The target is a PIN domain protein from Thermofilum pendens.

Target sequence: MEGYISALTVVIIYFLGARTLSEAESREVTKRAIRGFNIVSMSEDVIKKALGENRIKDLEDAIQFHSAKEVADVLITRNKRDFRAVEDEEIEVLTPEEFLEKYKA

Starting minibinder: QAKELAKAFFRAILELDDDEESTYENQLKLFLEYLKLLANEDEVDEDDEEAFKAISNGGNGVEIQDDGGKRIALILDIQ

Folding the sequences together gives this model.
């Protein structure tokens, strides 16, 4: 099982940490949180696909979807409804609870 | 509630063992637990000892099946 995290998510983690920690501390926490994950580049192609994606209302969600679609079979999100219109595109969209239930030993 | 969940998550990340192999599995479990609680954050009181303990334990009572090729992507939305 290989884990992927978008470049956008890395930035989000950093800024969440920076709200309560120093900049240096937030960088360290971010580095540890993403260790072991493969990072998906925010390429020009991903951005162009996201900007043209009218089935997803939020541009941030469209960026996350098109980043994940480049590399992943499963997209894990707490907001499954935001991706309902695009589930047919050969990627399985699961909540964390659904993923844990489906893949529990 | 979301701010307190984020703090618990970051504290748990900082307390992870430095062993790379065990760190990846624990990071995945922590991330999944954090996302799960965020999806239900309205139901999480900051005094909810069991919810915050689940993050601190990194989902240790949960085994994830390694099916040897599944590629997963995790999303954290900006709120």
């Amino acid at each position: 099982m290989e884990g992927y995290i978008s470049a956008l998510t890395v930035v989000i983690i950093y800024f969440l940490g920076a709200r309560t920690l120093s900049e240096a501390e937030s960088r360290e926490v971010t580095k540890r949180a993403i260790r072991g994950f493969n990072i998906v580049s925010m390429s020009e192609d991903v951005i162009k696909k996201a900007l043209g994606e009218n089935r997803i209302k939020d541009l941030e969600d469209a960026i996350q979807f098109h980043s994940a679609k480049e590399v992943a079979d499963v997209l894990i999100t707490r907001n499954k409804r935001d991706f309902r219109a695009v589930e047919d595109e050969e990627i399985e969209v699961l909540t964390p609870e659904e993923f844990l239930e489906k893949y529990k030993a | 509630q979301a701010k307190e969940l984020a703090k618990a998550f970051f504290r748990a990340i900082l307390e992870l063992d430095d062993d790379e192999e065990s760190t990846y599995e624990n990071q995945l479990k922590l991330f999944l637990e954090y996302l799960k609680l965020l999806a239900n954050e309205d139901e999480v009181d900051e005094d909810d000892e069991e919810a915050f303990k689940a993050i601190s334990n990194g989902g240790n009572g949960v085994e994830i099946q390694d099916d040897g090729g599944k590629r997963i992507a995790l999303i954290l939305d900006i709120q």

All structures and rankings here are computed predictions of interface quality, and none was checked by experiment.

## Candidate 1: Q65 and L76

Changing Q65->L and L76->Q in the binder gave a candidate that ranked lower than the starting design, which remained the reference (the best design so far). Binder Q65 had paired its backbone with target Y103, and L76 had rested against target I12. The candidate could not be placed reliably on the target, so its contacts were unknown. A polar amide may have suited I12 poorly, but neither change was tested alone.

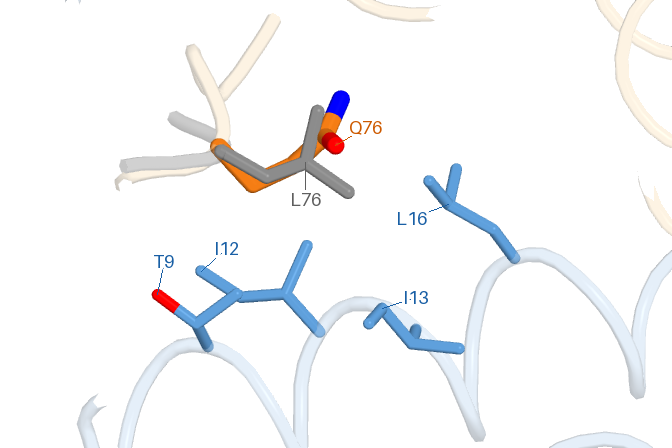
L76->Q near target T9, I12, I13 and L16, with the old side chain in gray, the new one in orange and target residues in blue. Only one of the repeated predictions is pictured each time, with dashes for its possible hydrogen bonds; the description keeps to bonds found in a majority of the models.

## Candidate 2: F10, L14 and D77

F10->I, L14->D and D77->H together ranked lower. In the reference, F10 covered target I13, L16, G17 and V29, L14 also touched V29, and D77 hydrogen-bonded to target N79. No dependable complex emerged for the candidate. Shrinking one hydrophobic side chain and putting a charge on another plausibly spoiled the first helix's fit to this nonpolar patch.

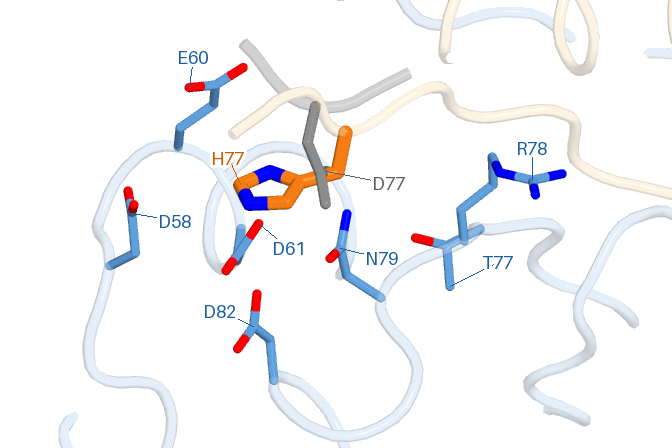
D77->H among target D61, R78, N79 and D82.

## Candidate 3: Q27, L28 and R71

With Q27->L, L28->I and R71->P, the design ranked lower, and its placement was uncertain. Binder Q27 had hydrogen-bonded to the backbone of target R32, L28 had touched target F37, and R71 had paired backbones with target D73 and V74. Leucine has no side-chain hydrogen-bonding group, and proline lacks the backbone NH used in strand pairing, so either could have contributed.

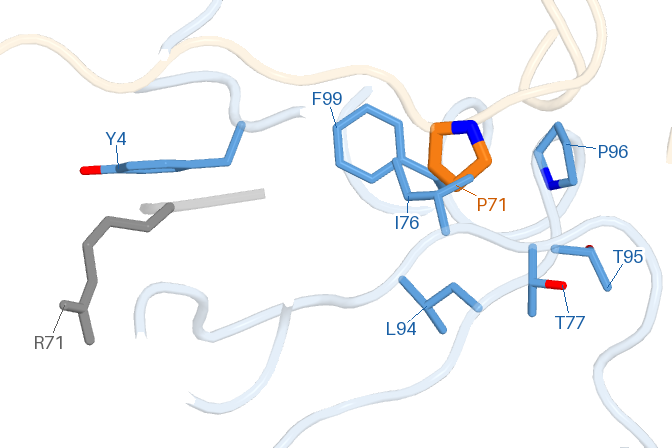
R71->P, with the variant laid onto the earlier design's pose and target Y4, I76, P96 and F99 drawn.

## Candidate 4: Q27

The single change Q27->N ranked higher and was carried forward in the new reference. Glutamine, on the binder's second helix, had leaned on target R35 and hydrogen-bonded to the R32 backbone. Asparagine bonded to the backbones of target R32, A33 and R35. Being one methylene shorter apparently put the amide at a better distance from the end of this target helix, where backbone groups often lack partners.

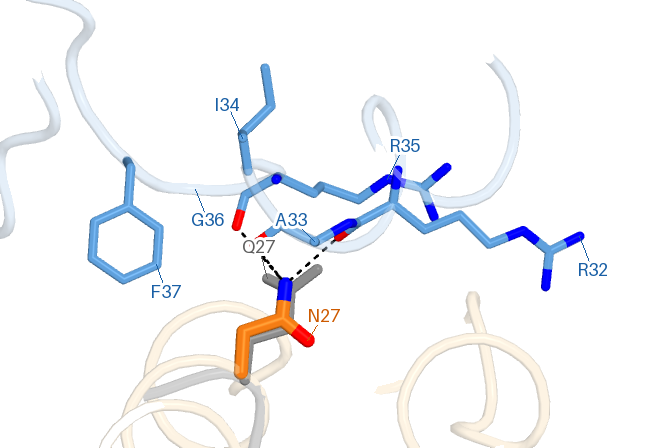
Q27->N beside target R32, A33 and R35.

## Candidate 5: R71 and I78

Combining R71->K with I78->R ranked far higher, and both changes joined the reference. In the binder's strand, K71 kept the backbone pairing with target D73 and V74 and lay against target E2 and Y4, although the salt bridge to D73 disappeared. In the tail, I78 had touched target I12, whereas arginine formed a salt bridge with target E60.

Elsewhere, binder D77 no longer sat close to the like charges of target D61 and D82, and binder E41 gained a salt bridge to target R78. Better charge matching around the tail is a reasonable explanation, though the credit cannot be divided between the changes.

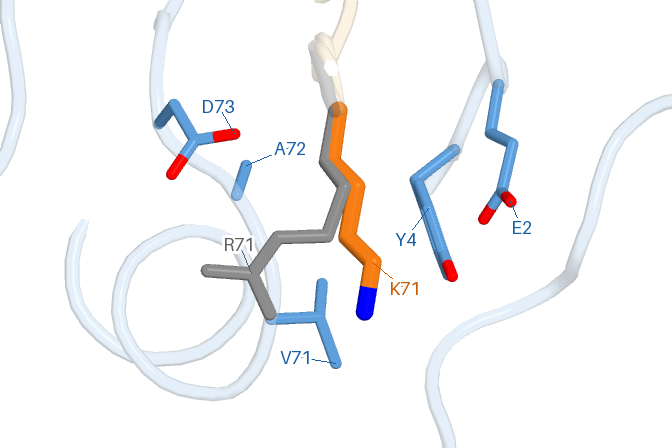
R71->K with target E2, Y4 and D73.

## Candidate 6: T23, L35 and I72

The candidate carrying T23->I, L35->M and I72->V ranked far lower. Position 23 still touched target R35, methionine added target I76 and T77 to leucine's P96 contact, and V72 kept the strand's partners. Binder Y24 and L38 lost hydrogen bonds to target M1 and R78, respectively. Contacts at the changed positions did not explain so large a drop.

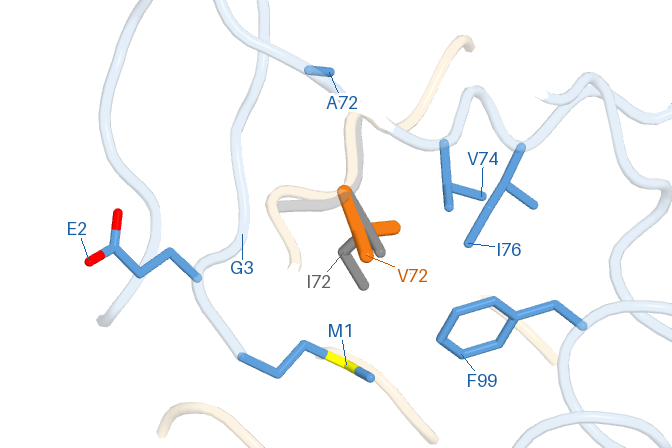
I72->V surrounded by target M1, V74, I76 and F99.

## Candidate 7: L35 and K36

L35->M paired with K36->I ranked lower. On the second helix, M35 again reached target I76 and T77, and I36 settled against target P96 and E97, where lysine had only grazed the surface. Meanwhile, binder E41 lost its salt bridge to target R78. The new side chains may have nudged the helix out of position, so touching more residues need not have meant a better fit.

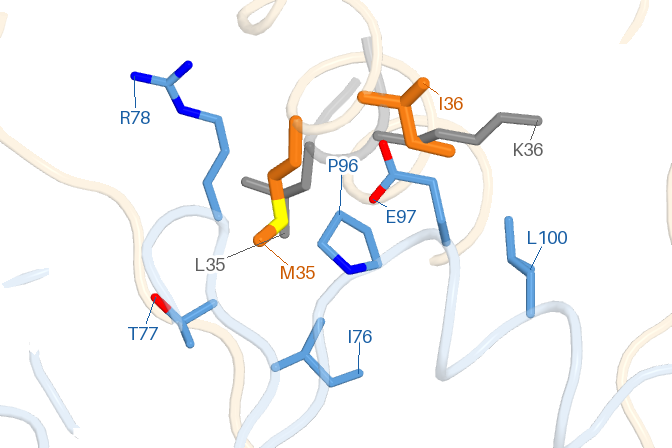
L35->M and K36->I facing target I76, T77, P96 and E97.

## Candidate 8: V62, D67 and L74

V62->I, D67->E and L74->I ranked higher as a set, and all three entered the reference. I62 rested on target L100, which valine had scarcely reached. E67 lay against target Y103, whereas D67 had paired backbones with target M1. I74 kept the backbone bond to target Y4 and the F37 contact while adding target I76, and binder F31 picked up target I5. These conservative changes probably tightened the packing, though none was isolated.

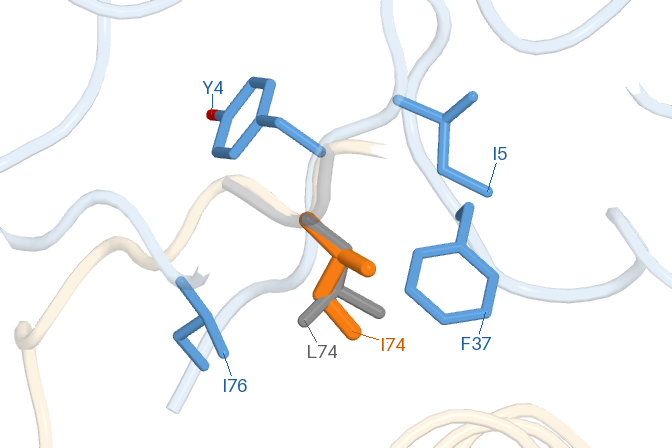
L74->I among target Y4, I5, F37 and I76.

## Candidate 9: Y24, K36 and I72

Against the updated reference, Y24->F, K36->I and I72->V ranked lower. Without a hydroxyl, F24 lost the hydrogen bonds to the target backbone at M1 and G3, although its ring stayed against G36 and F37. I36 added target P96, while V72 lost touch with target V74. Looser packing under the strand was one possible cause.

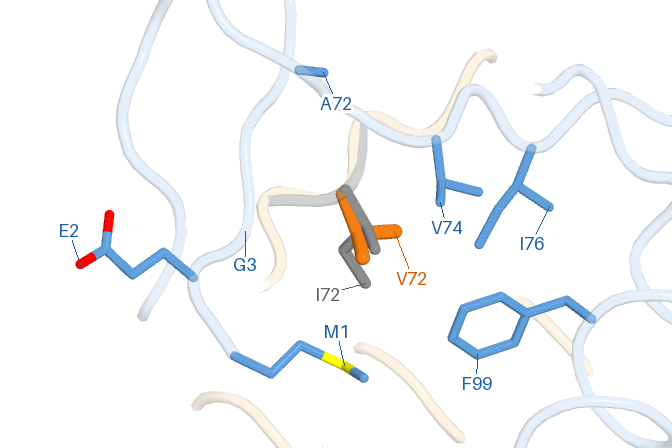
I72->V next to target M1, V74, I76 and F99.

## Candidate 10: Y24, E63 and Q65

Y24->F, E63->S and Q65->K ranked about level with the reference, which was retained. F24 again kept the ring contacts without the hydrogen bonds. S63 and K65 preserved backbone pairing with target A105 and Y103, an interaction that many side chains can support. Unless the loop changes compensated, the tyrosine hydroxyl mattered little, which pointed toward the other changes in candidate 9.

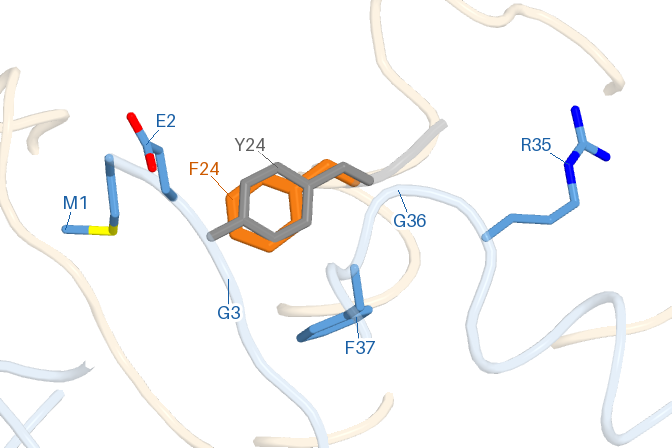
Y24->F near target M1, G3, G36 and F37.

## Candidate 11: D66, G69 and D77

A far lower ranking followed D66->H, G69->L and D77->S. H66 still touched target M1 but lost the hydrogen bond to its backbone, and L69, like glycine, only brushed target D73. S77 gave up aspartate's salt bridge to target R78 and hydrogen bond to target N79. Losing these polar links probably hurt, and replacing glycine may also have strained the loop.

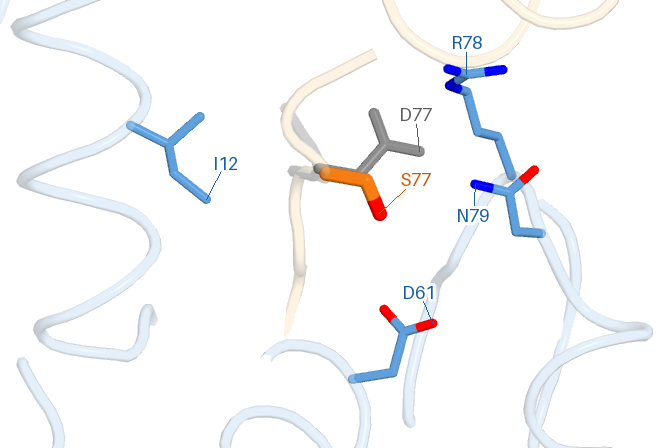
D77->S with target I12, D61, R78 and N79.

## Candidate 12: L32, K70 and L76

Introducing L32->F, K70->R and L76->F left the design ranked far lower, with no trustworthy arrangement on the target. In the reference, L32 fitted against target I76, F99 and L100, K70 lay along target M1, D73 and Y103, and L76 covered target I12 and L16. Rigid rings may have been too bulky for the leucine sites, but there were no reliable contacts to confirm this.

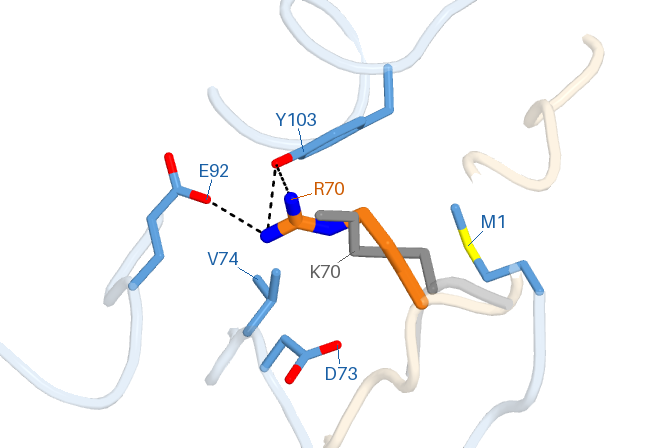
K70->R beside target M1, D73 and Y103.

## Candidate 13: L28, K36 and I75

L28->K, K36->M and I75->N also ranked far lower and gave no reliable complex. Binder L28 had touched target F37, K36 had touched target E97, and I75 had nestled among target Q64, L75, T77 and F83. Putting a charge and an amide in place of interface hydrophobes was a likely cost, since polar groups are expensive to bury without partners.

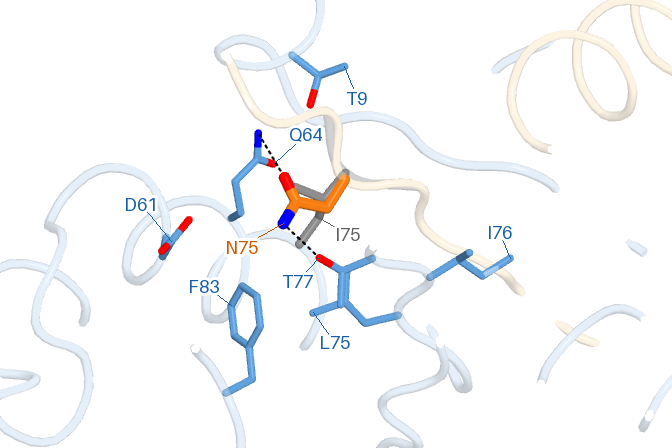
I75->N among target Q64, L75, T77 and F83.

## Candidate 14: L38 and E63

The pair L38->D and E63->T ranked far lower. D38 gained a salt bridge to target R78, against which leucine had simply rested. T63 still touched target A105 but lost the backbone pairing, and binder L76 came away from target I12 and L16. Those losses may have outweighed the new charge pair. Serine had preserved the pairing at 63, so threonine's branching was a possible factor.

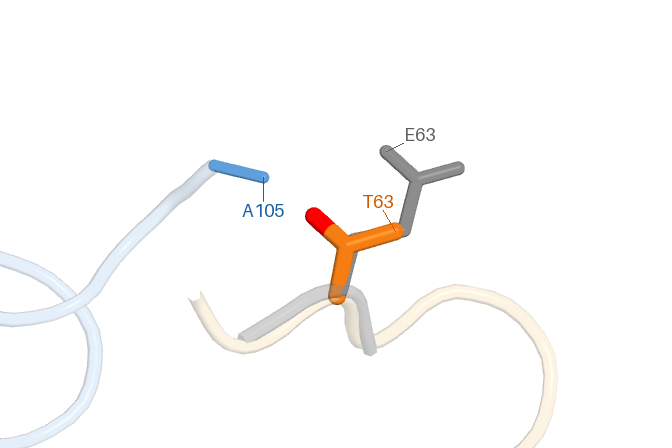
E63->T next to target A105.

## Candidate 15: I75

On its own, I75->A ranked far lower. Alanine kept the backbone bond to target I76 and the contact with target Q64, but could not reach target L75, T77 or F83. Strand pairing alone therefore seemed insufficient here: the side chain also had to fill the adjoining pocket, and a methyl group was too small.

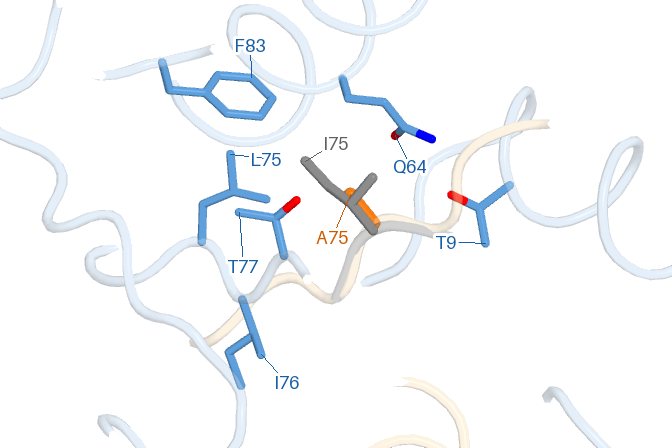
I75->A facing target Q64, L75, T77 and F83.

## Candidate 16: I72

I72->V, with nothing else changed, ranked far lower. Valine still touched target M1, V74, I76 and F99 and paired with target E2 and Y4, so the local contacts offered no clear explanation. The missing carbon may have left a packing gap. Whatever the mechanism, this change was enough to cause a large drop, making it a suspect in candidates 6 and 9.

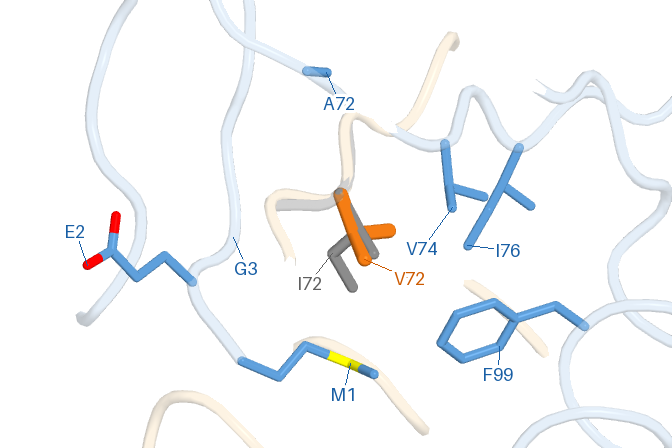
I72->V amid target M1, E2, V74, I76 and F99.

## Candidate 17: I62 and I75

With I62->F and I75->F, the candidate ranked far lower. F62 kept target L100 and added K104. F75 lost target T77 and F83, along with the backbone bond to target I76. The ring may have pried the strand away. Taken with the alanine and asparagine results, this suggested that position 75 needed a hydrophobe of about isoleucine's size, although F62 could share the blame.

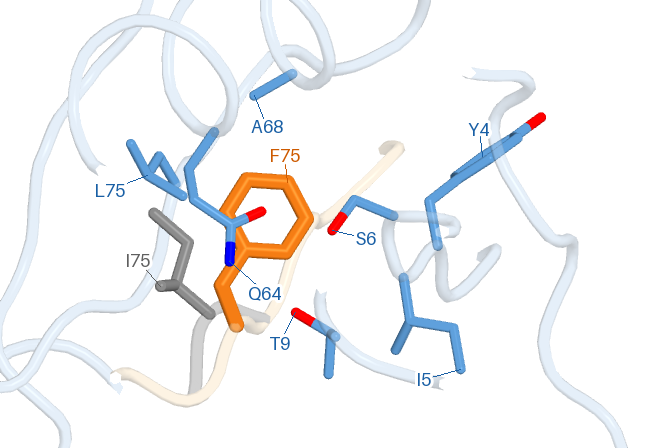
I75->F near target Y4, Q64, A68 and L75.

## Candidate 18: N40 and D45

N40->K plus D45->S ranked lower. Binder N40 had hydrogen-bonded to target E97, but lysine found no lasting partner despite its complementary charge. Position 45 made no persistent target contact before or after. The lost hydrogen bond was the simplest explanation, though an effect on the binder's own loop remained possible.

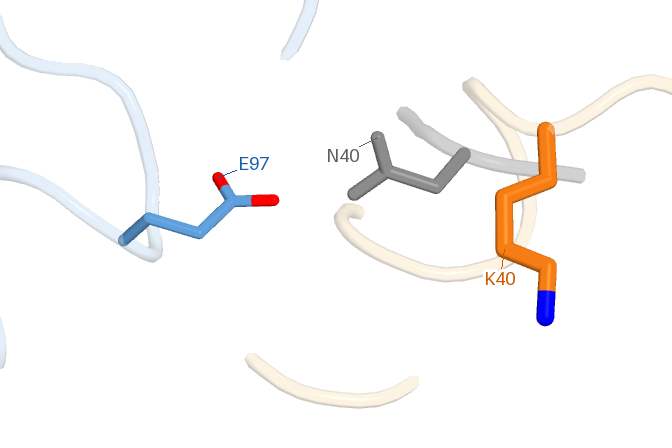
N40->K with target E97.

## Candidate 19: D18, K70 and Q79

D18->S, K70->E and Q79->N ranked lower, leaving the reference unchanged. S18 lost the salt bridge to target R35. E70 gained a hydrogen bond to target Y103 but brought a negative charge close to target D73, and the shorter N79 no longer rested on target L16. Poorer charge matching and a looser tail could both have contributed.

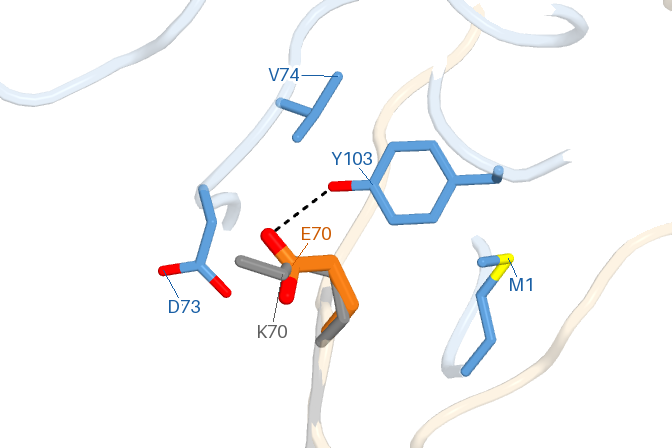
K70->E beside target M1, D73, V74 and Y103.

## What the predictions favored

Candidate 8 was the best design overall. It carried Q27->N, V62->I, D67->E, R71->K, L74->I and I78->R, ranked far higher than the start, and had a confidently predicted interface.

Final sequence: QAKELAKAFFRAILELDDDEESTYENNLKLFLEYLKLLANEDEVDEDDEEAFKAISNGGNGIEIQDEGGKKIAIILDRQ

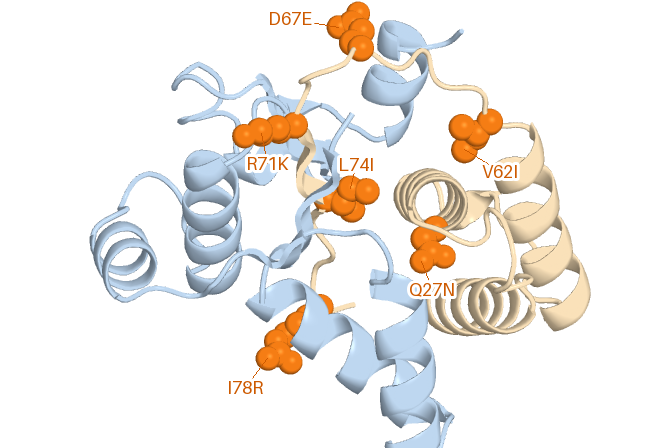
The whole final complex, with the target in pale blue, the binder in pale orange and side chains that differ from the start as orange spheres.

The predictions favored a binder strand, positions 71 to 75, paired with the target backbone at E2 and Y4 and at D73, V74 and I76. Its side chains needed a close hydrophobic fit. Single changes gave the clearest support for isoleucine at 72 and 75, while K71 and I74 arrived in higher-ranking combinations.

Around the strand, the favored design placed binder F10 and L14 near target V29, Y24, L28 and F31 on target F37, L32 and I62 on target L100, and L76 on target I12 and L16. Its polar groups had specific partners: binder N27 met the target backbone at R32, A33 and R35, N40 met target E97, and binder D18, D77 and R78 formed salt bridges with target R35, R78 and E60, respectively. Of these, only N27 was tested alone.

The predictions argued most directly against shrinking binder positions 72 or 75. With less certainty, because the changes came in groups, they also disfavored proline in the strand, polar residues at hydrophobic contacts, aromatic rings in place of well-fitted leucines or isoleucines, and an acid beside target D73. Extra contacts did not reliably raise the ranking, and the designs that rose kept their strand pairing while refining side-chain length, shape and charge.